A nanobody against D-alanyl carrier protein

Target, D-alanyl carrier protein from Niallia: MDFKEKVLQVIAEVCQDDVVKEELDLDLFDSGIIDSFGTVELLFQFDDQLNITVPITEFDRDTWNTPNAIVDRLNELK

Starting nanobody, numbered sequentially along the chain: EVQLLESGGGEVQPGGSLRLSCAASGFTISDYRTSWYRQAPGKQREWVSTINKRGLILYAESVKGRFTISRDNAKNTLYLQMSSLRAEDTAVYYCAKALGPGYLLFNPDNLYWGQGTLVTVKP

A model of the two together, with the target as the first chain:
């Protein structure tokens, strides 16, 4: 499974919704698919499953708001 | 058998400090996400803080800056250092272990639970 596919799978698992694998530019926060608790879970799952530690000060719901944006941000950090 | 035994609860004045301990057995504490939760009378159990196997730590906003989670791998023990305690911190505090990396923190069925230790912040 390539890196993008791994990231999308993690997002889908946290959101409990496979739409995130299909609508890659859907705003996950404005749509209500993810909330603040889901954000905490994402940060742990990125570290646990992908070995990427996202600094909490870098996470921003305006620039980490879509599946594509999250993939791009994680590529910059890996 | 997985077991989690909390201790260190008690009565404390506002602004005081307590250190909670959670002795783990049946698993290696550093191999799993381990967490503190609390439940105030008449309220739902709420997440307080988690540390994962790689050492990533996150806190609930209500306790950030006042509480510190840590672990001692040699003693297989999780800790919660609480300071600047307020009346709203009065609760039974629970230690919890996640079943594995794919299990969600906010689903209580995904966790092994301790029996809890009571913290009372008096006026």
């Amino acid at each position: 499974m390539d890196f993008k596919e791994k990231v999308l799978q993690v997002i889908a698992e946290v959101c409990q919704d496979d739409v995130v694998k299909e609508e890659l530019d859907l705003d996950l926060f404005d749509s209500g698919i993810i909330d603040s608790f889901g954000t905490v879970e994402l940060l742990f799952q990125f570290d646990d499953q992908l070995n990427i530690t996202v600094p909490i000060t870098e996470f921003d719901r305006d620039t980490w708001n879509t599946p594509n944006a999250i993939v791009d941000r994680l590529n910059e950090l890996k | 058998e997985v077991q989690l035994l909390e201790s260190g609860g008690g009565e404390v004045q506002p602004g005081g400090s307590l250190r909670l301990s959670c002795a783990a057995s049946g698993f290696t504490i550093s191999d799993y996400r381990t967490s503190w939760y609390r439940q105030a009378p008449g309220k739902q159990r709420e997440w307080v803080s988690t540390i994962n196997k790689r050492g990533l730590i996150l806190y609930a906003e209500s306790v950030k800056g006042r509480f510190t989670i840590s672990r001692d791998n040699a003693k297989n023990t999780l800790y919660l250092q609480m300071s600047s305690l307020r009346a709203e911190d009065t609760a039974v505090y629970y230690c919890a272990k996640a079943l594995g990396p794919g299990y969600l923190l906010f689903n209580p069925d995904n966790l092994y639970w301790g029996q809890g230790t009571l913290v009372t912040v008096k006026p």

All structures and binding effects here are computed, not measured.

Variant 1. The binder changes are Asn52Ser and Tyr103Ala. Asn52 rests on target Phe44 and hydrogen-bonds to target Asp47 and Asp48, while Tyr103 only grazes target Glu41 and Gln45. As far as binding goes, the pair is predicted to be highly beneficial, and it becomes the working design. Ser52 keeps the Phe44 and Asp47 contacts, Ala103 bonds to Gln45 through its backbone, and binder Lys53 gains a salt bridge to Asp48. Smaller side chains may let both loops settle against the target helix.

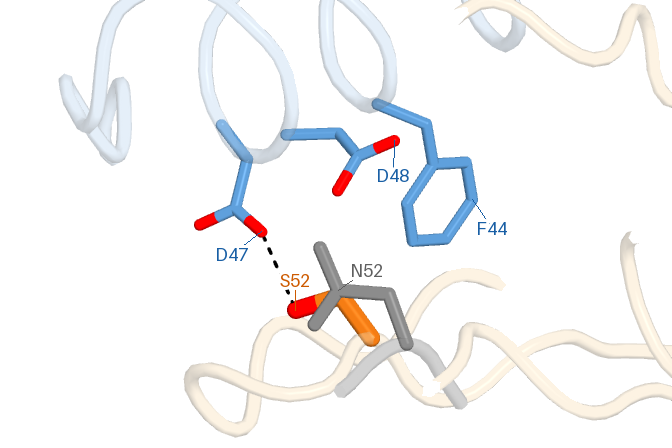
Asn52Ser beside target Phe44, Asp47 and Asp48, with the old side chain gray, the new one orange and target residues blue. In every panel, a dashed line is a polar contact in that particular model; the discussion ignores those that don't recur across predictions.

Variant 2. Ser52Lys replaces the serine against target Phe44 and Asp47, and Gly102Tyr replaces a glycine that skims target Gln45, Asp48 and Gln49. Put simply, the binder is expected to stick far less tightly. No reliable bound structure emerges. Either large side chain could crowd the interface.

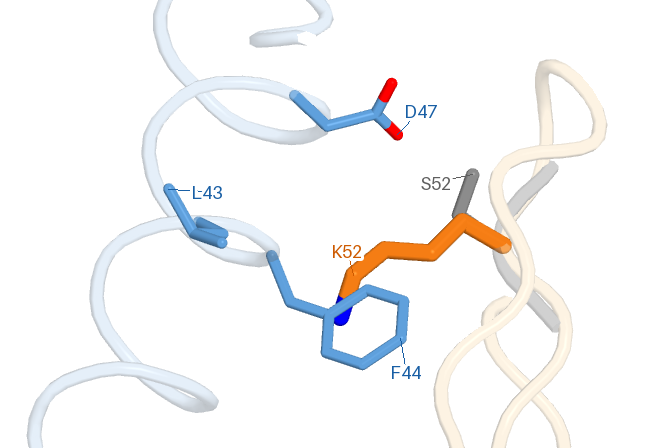
Ser52Lys, overlaid on the earlier design's pose, near target Leu43, Phe44 and Asp47.

Variant 3. Ser52Asn reverts the serine touching target Phe44 and Asp47, leaving binder Ala103 in place. With this change, the binder's predicted hold loosens. Asn52 regains its bond to target Asp48, but binder Lys53 loses its salt bridge there, and binder Leu56 leaves target Leu43 and Thr53. Serine therefore contributes in its own right, probably by letting its neighbors fit.

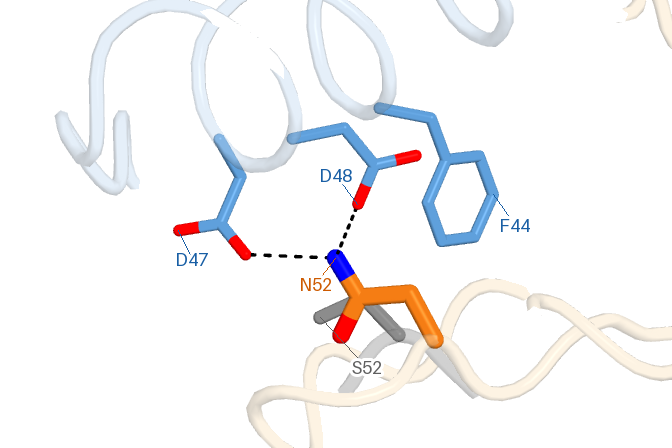
Ser52Asn with target Phe44, Asp47 and Asp48.

Variant 4. Arg54Tyr and Leu56Lys alter CDR2. Arg54 forms a salt bridge with target Asp47 and hydrogen-bonds to target Thr53 and the Asn51 backbone. Leu56 lies against target Leu43, Phe44, Asp47 and Thr53. For predicted binding, the pair is highly detrimental. The binder cannot be placed with confidence. Losing arginine's bonds or putting a charge on a hydrophobic patch could be responsible.

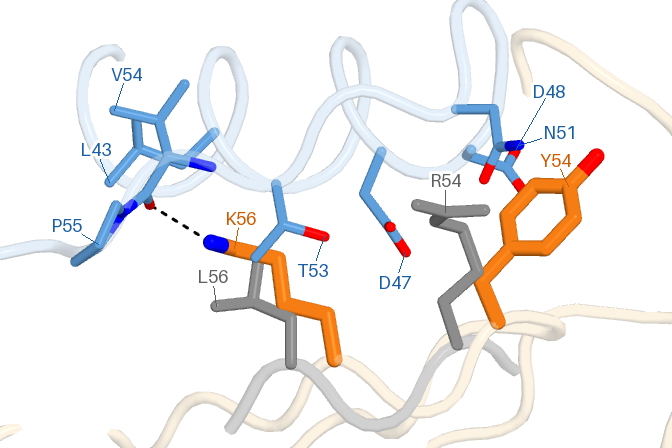
Arg54Tyr and Leu56Lys near target Leu43, Asp47, Asn51 and Thr53.

Variant 5. Leu104Tyr enlarges a CDR3 residue that leans on target Glu41. In short, the modelled binder sticks less tightly. Tyr104 touches target Glu13, Glu41 and Gln45 and bonds to the Glu13 backbone, while binder Arg54 loses its salt bridge to target Asp47. Accommodating the ring may shift the binder enough to outweigh the added contacts.

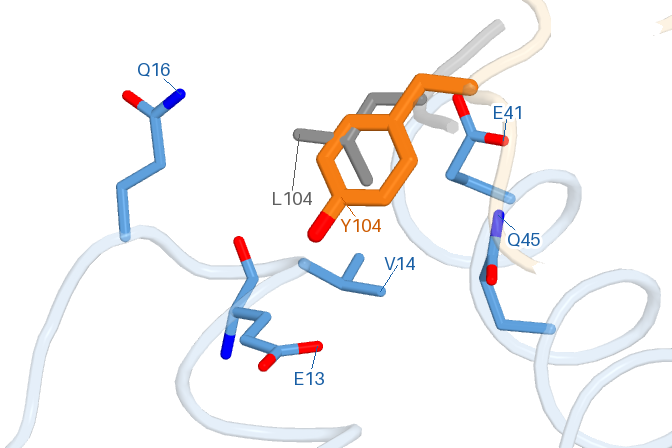
Leu104Tyr among target Glu13, Glu41 and Gln45.

Variant 6. Thr50Trp changes a residue touching target Phe44, and Arg54His one bonded to target Asp47, Asn51 and Thr53. With both, the computed hold loosens greatly. Trp50 still meets Phe44, and His54 bonds to Asp47 and Asn51 but lacks the salt bridge and the Thr53 bond. Binder Trp47 and Leu56 also lose contacts, perhaps displaced by the new tryptophan.

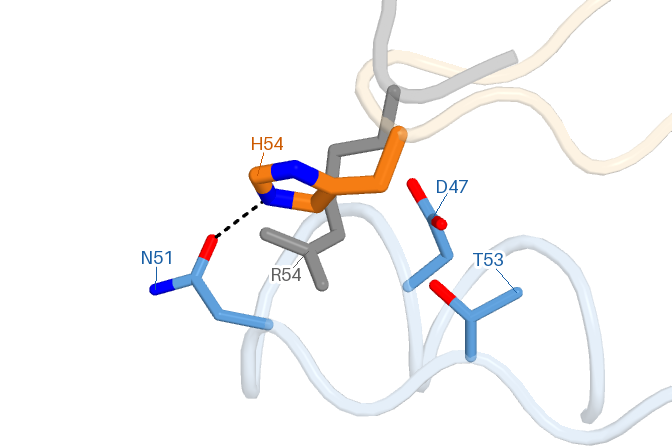
Arg54His beside target Asp47, Asn51 and Thr53.

Variant 7. Arg33Tyr and Lys53His replace the two residues salt-bridged to target Asp48; Arg33 also touches target Phe44. As far as binding goes, the prediction is strongly detrimental. Both rings contact Asp48 without salt bridges, and binder Leu56 loses target Leu43, Phe44 and Thr53. Disturbed packing, lost charge pairing or both may account for this.

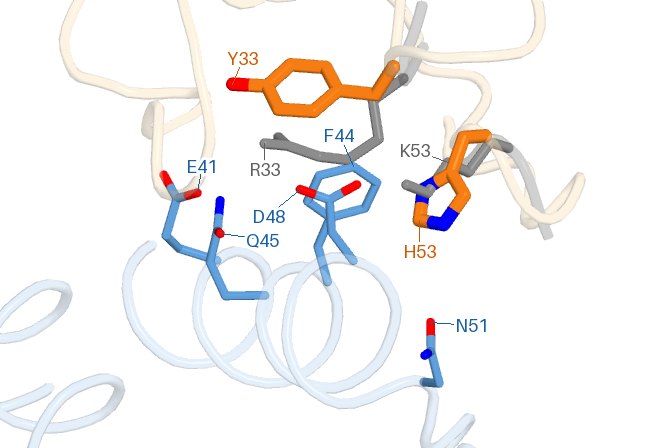
Arg33Tyr and Lys53His near target Phe44 and Asp48.

Variant 8. Pro101Val changes a CDR3 proline that hardly reaches target Asp48. Put simply, it is predicted to make the binder stick more tightly, and it joins the working design. Val101 settles against target Asp48 and Gln49, although binder Leu105 loses its packing with target Glu41. Valine probably covers surface that the constrained proline ring cannot.

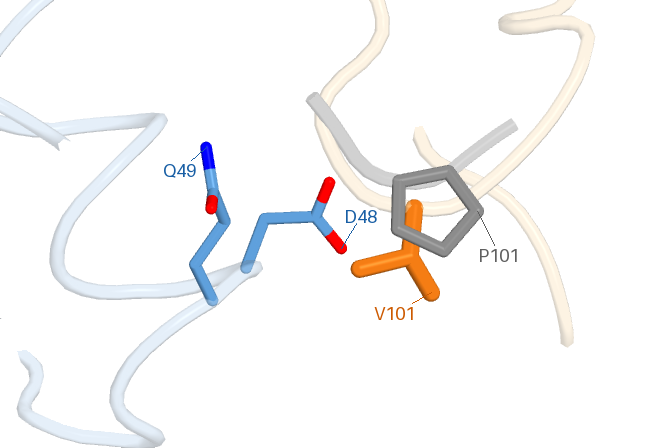
Pro101Val beside target Asp48 and Gln49.

Variant 9. Leu105Tyr replaces a leucine that sits on target Phe44 and bonds through its backbone to target Glu41. With this change, the predicted hold loosens sharply. Tyr105 merely brushes Glu41, and binder Gly102 loses its backbone bond to target Asp48. The ring seems too large for the space beside Phe44.

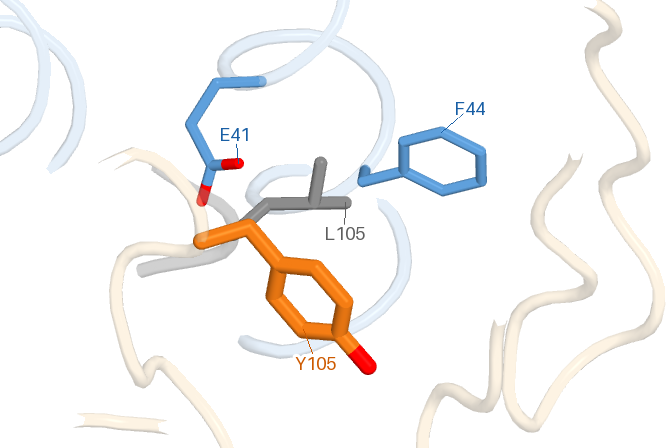
Leu105Tyr with target Glu41 and Phe44.

Variant 10. Gly102Asn adds a side chain where the binder's backbone bonds to target Asp48. In terms of computed binding, it is detrimental. That bond disappears, Asn102 makes only glancing contacts, and binder Phe106 loses packing against target Val40 and Glu41. Glycine may permit a loop shape that larger residues disfavor.

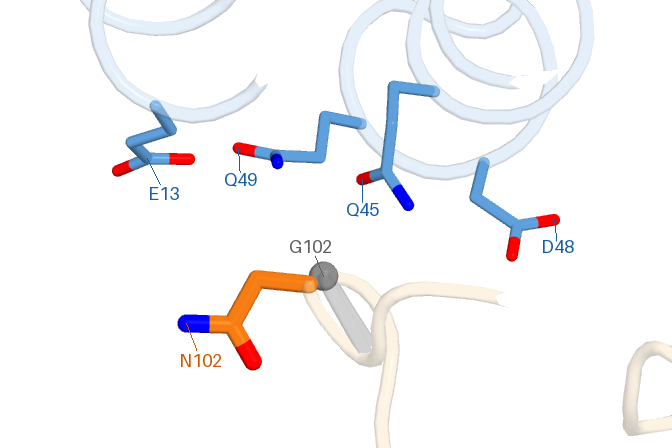
Gly102Asn near target Glu13, Gln45, Asp48 and Gln49.

Variant 11. Arg33His changes a residue on target Phe44, and Phe106Ser one covering target Phe37, Val40 and Glu41. Simply put, the binder is expected to stick much less tightly. His33 touches target Phe44 and Asp48. Ser106 keeps Phe37 and adds a bond to Glu41 but gives up Val40, while binder Ser52 and Leu56 leave Phe44. Reduced hydrophobic coverage is a plausible cause, though neither change is isolated.

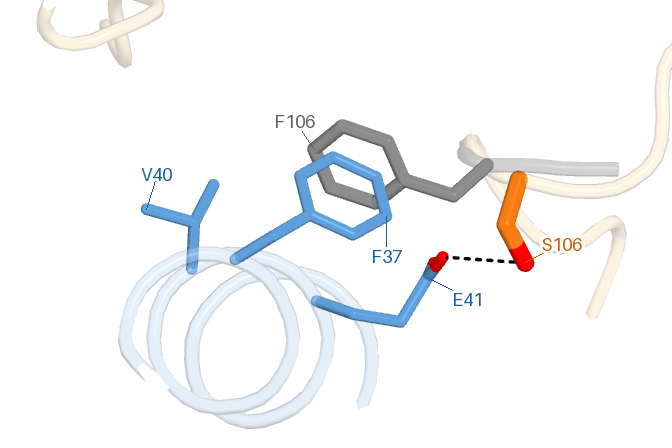
Phe106Ser against target Phe37, Val40 and Glu41.

Variant 12. Leu105Ile reshapes the residue contacting target Glu41 and Phe44, and Asp109Glu lengthens one with no lasting target contact. With these changes, the modelled hold loosens. Ile105 retains both partners and Glu109 stays unengaged, so the contacts do not explain the result.

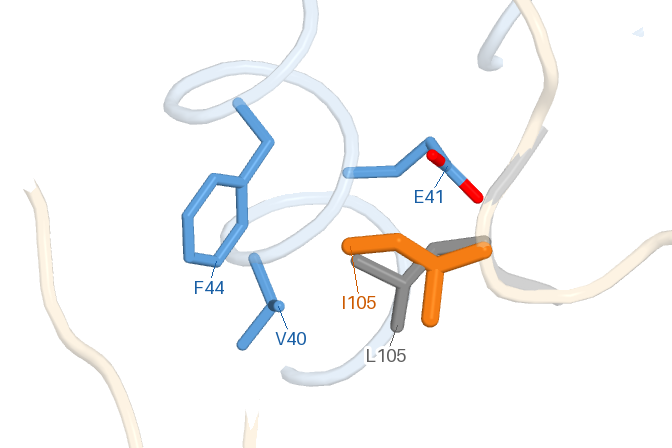
Leu105Ile near target Val40, Glu41 and Phe44.

Variant 13. Arg33Ile accompanies Leu58Ala. Arg33 touches target Phe44, and Leu58 spans target Val40, Leu43, Phe44 and Ile56. As far as predicted binding goes, the pair is about neutral, and it is not carried forward. Ala58 keeps only Phe44, while Ile33 meets target Phe44 and Asp48. Gains around binder position 33 may offset losses at 58.

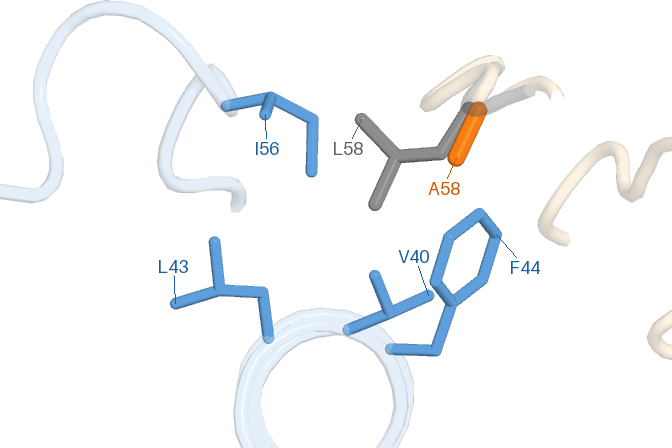
Leu58Ala with target Val40, Leu43, Phe44 and Ile56.

Variant 14. Leu104Val shortens a residue now lying across target Glu41 and Gln45. Put simply, the modelled binder sticks far less tightly. Val104 reaches only Glu41, and binder Arg54 loses its salt bridge to target Asp47. Since tyrosine also fares worse, leucine's length and shape appear to suit this spot.

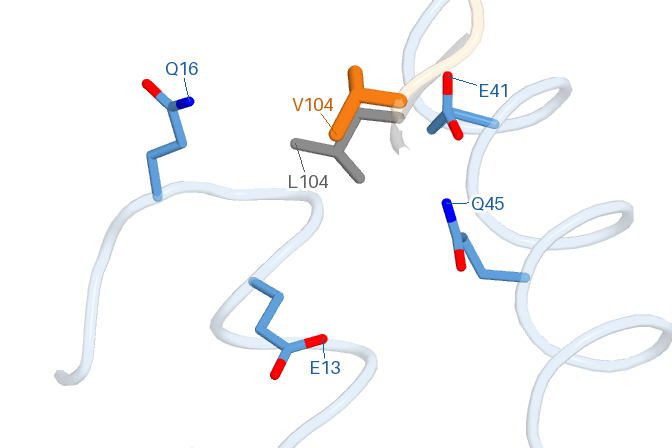
Leu104Val near target Glu41 and Gln45.

Variant 15. Lys53Leu replaces a lysine now scarcely touching target Asp48, and Arg54Lys replaces the arginine bonded to target Asp47, Asn51 and Thr53. With both, the predicted hold loosens greatly. Leu53 remains marginal, and Lys54 contacts only Asn51. Lysine keeps the charge but probably cannot bridge several partners as arginine's broad guanidinium group does; the change at 53 may also contribute.

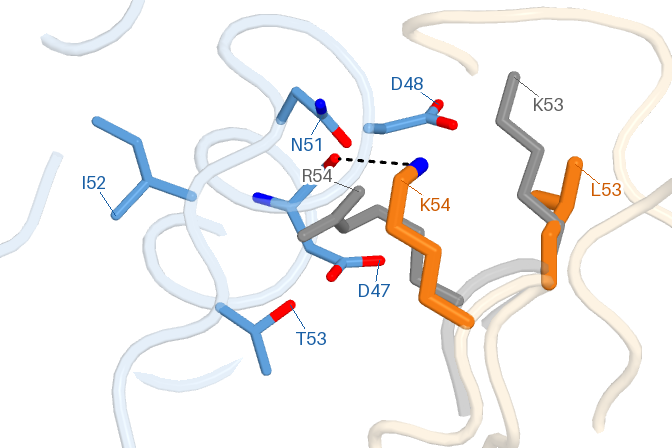
Lys53Leu and Arg54Lys beside target Asp47, Asp48, Asn51 and Thr53.

Variant 16. Arg33Leu changes a residue on target Phe44, and Leu58Ile one spanning target Val40, Leu43, Phe44 and Ile56. For binding, the pair is computed to be beneficial, and both changes enter the working design. Leu33 rests on target Phe44 and Asp48, and Ile58 keeps leucine's partners. Binder Lys53 gains a bond to the Asp48 backbone, though binder Arg54 loses its salt bridge to target Asp47. A closer hydrophobic fit around Phe44 is plausible, with neither change separable.

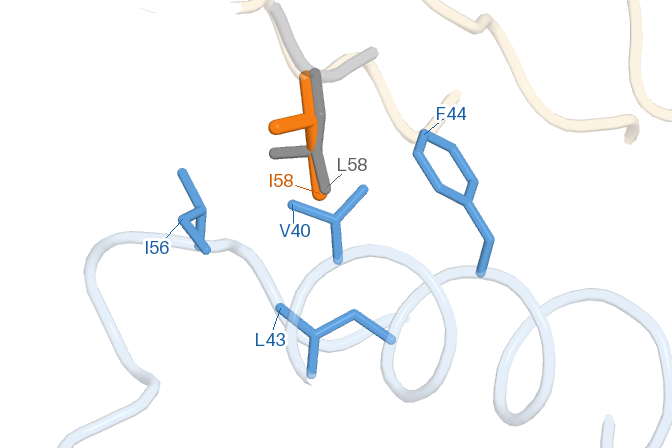
Leu58Ile among target Val40, Leu43, Phe44 and Ile56.

The best design is variant 16, predicted to bind far better than the starting nanobody. It carries Arg33Leu, Asn52Ser, Leu58Ile, Pro101Val and Tyr103Ala.

Final sequence: EVQLLESGGGEVQPGGSLRLSCAASGFTISDYLTSWYRQAPGKQREWVSTISKRGLIIYAESVKGRFTISRDNAKNTLYLQMSSLRAEDTAVYYCAKALGVGALLFNPDNLYWGQGTLVTVKP

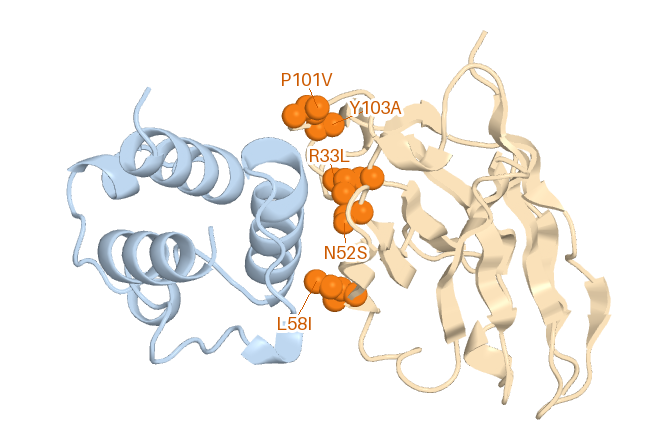
The final complex, with the target pale blue, the binder pale orange and side chains that differ from the start as orange spheres.

The predictions favor a binder that surrounds target Phe44 with medium-sized aliphatic side chains: Leu33, Leu56, Ile58 and Leu105. Alongside, binder Phe106 covers target Phe37 and Val40, binder Leu104 lies across target Glu41 and Gln45, and binder Val101 meets target Asp48 and Gln49. Small residues are favored where the binder's loops hydrogen-bond to the helix, as with Ser52, Gly102 and possibly Ala103. Arginine appears to suit binder position 54, reaching target Asn51 and Thr53. Although this target surface is acidic, the final model has no salt bridges to it.

The predictions disfavor tyrosine at binder positions 104 and 105, valine at 104, and asparagine at 52 or 102. Paired changes also suggest, less certainly, avoiding rings at 33, 50 and 54, lysine at 52, 54 or 56, and removal of the ring at 106.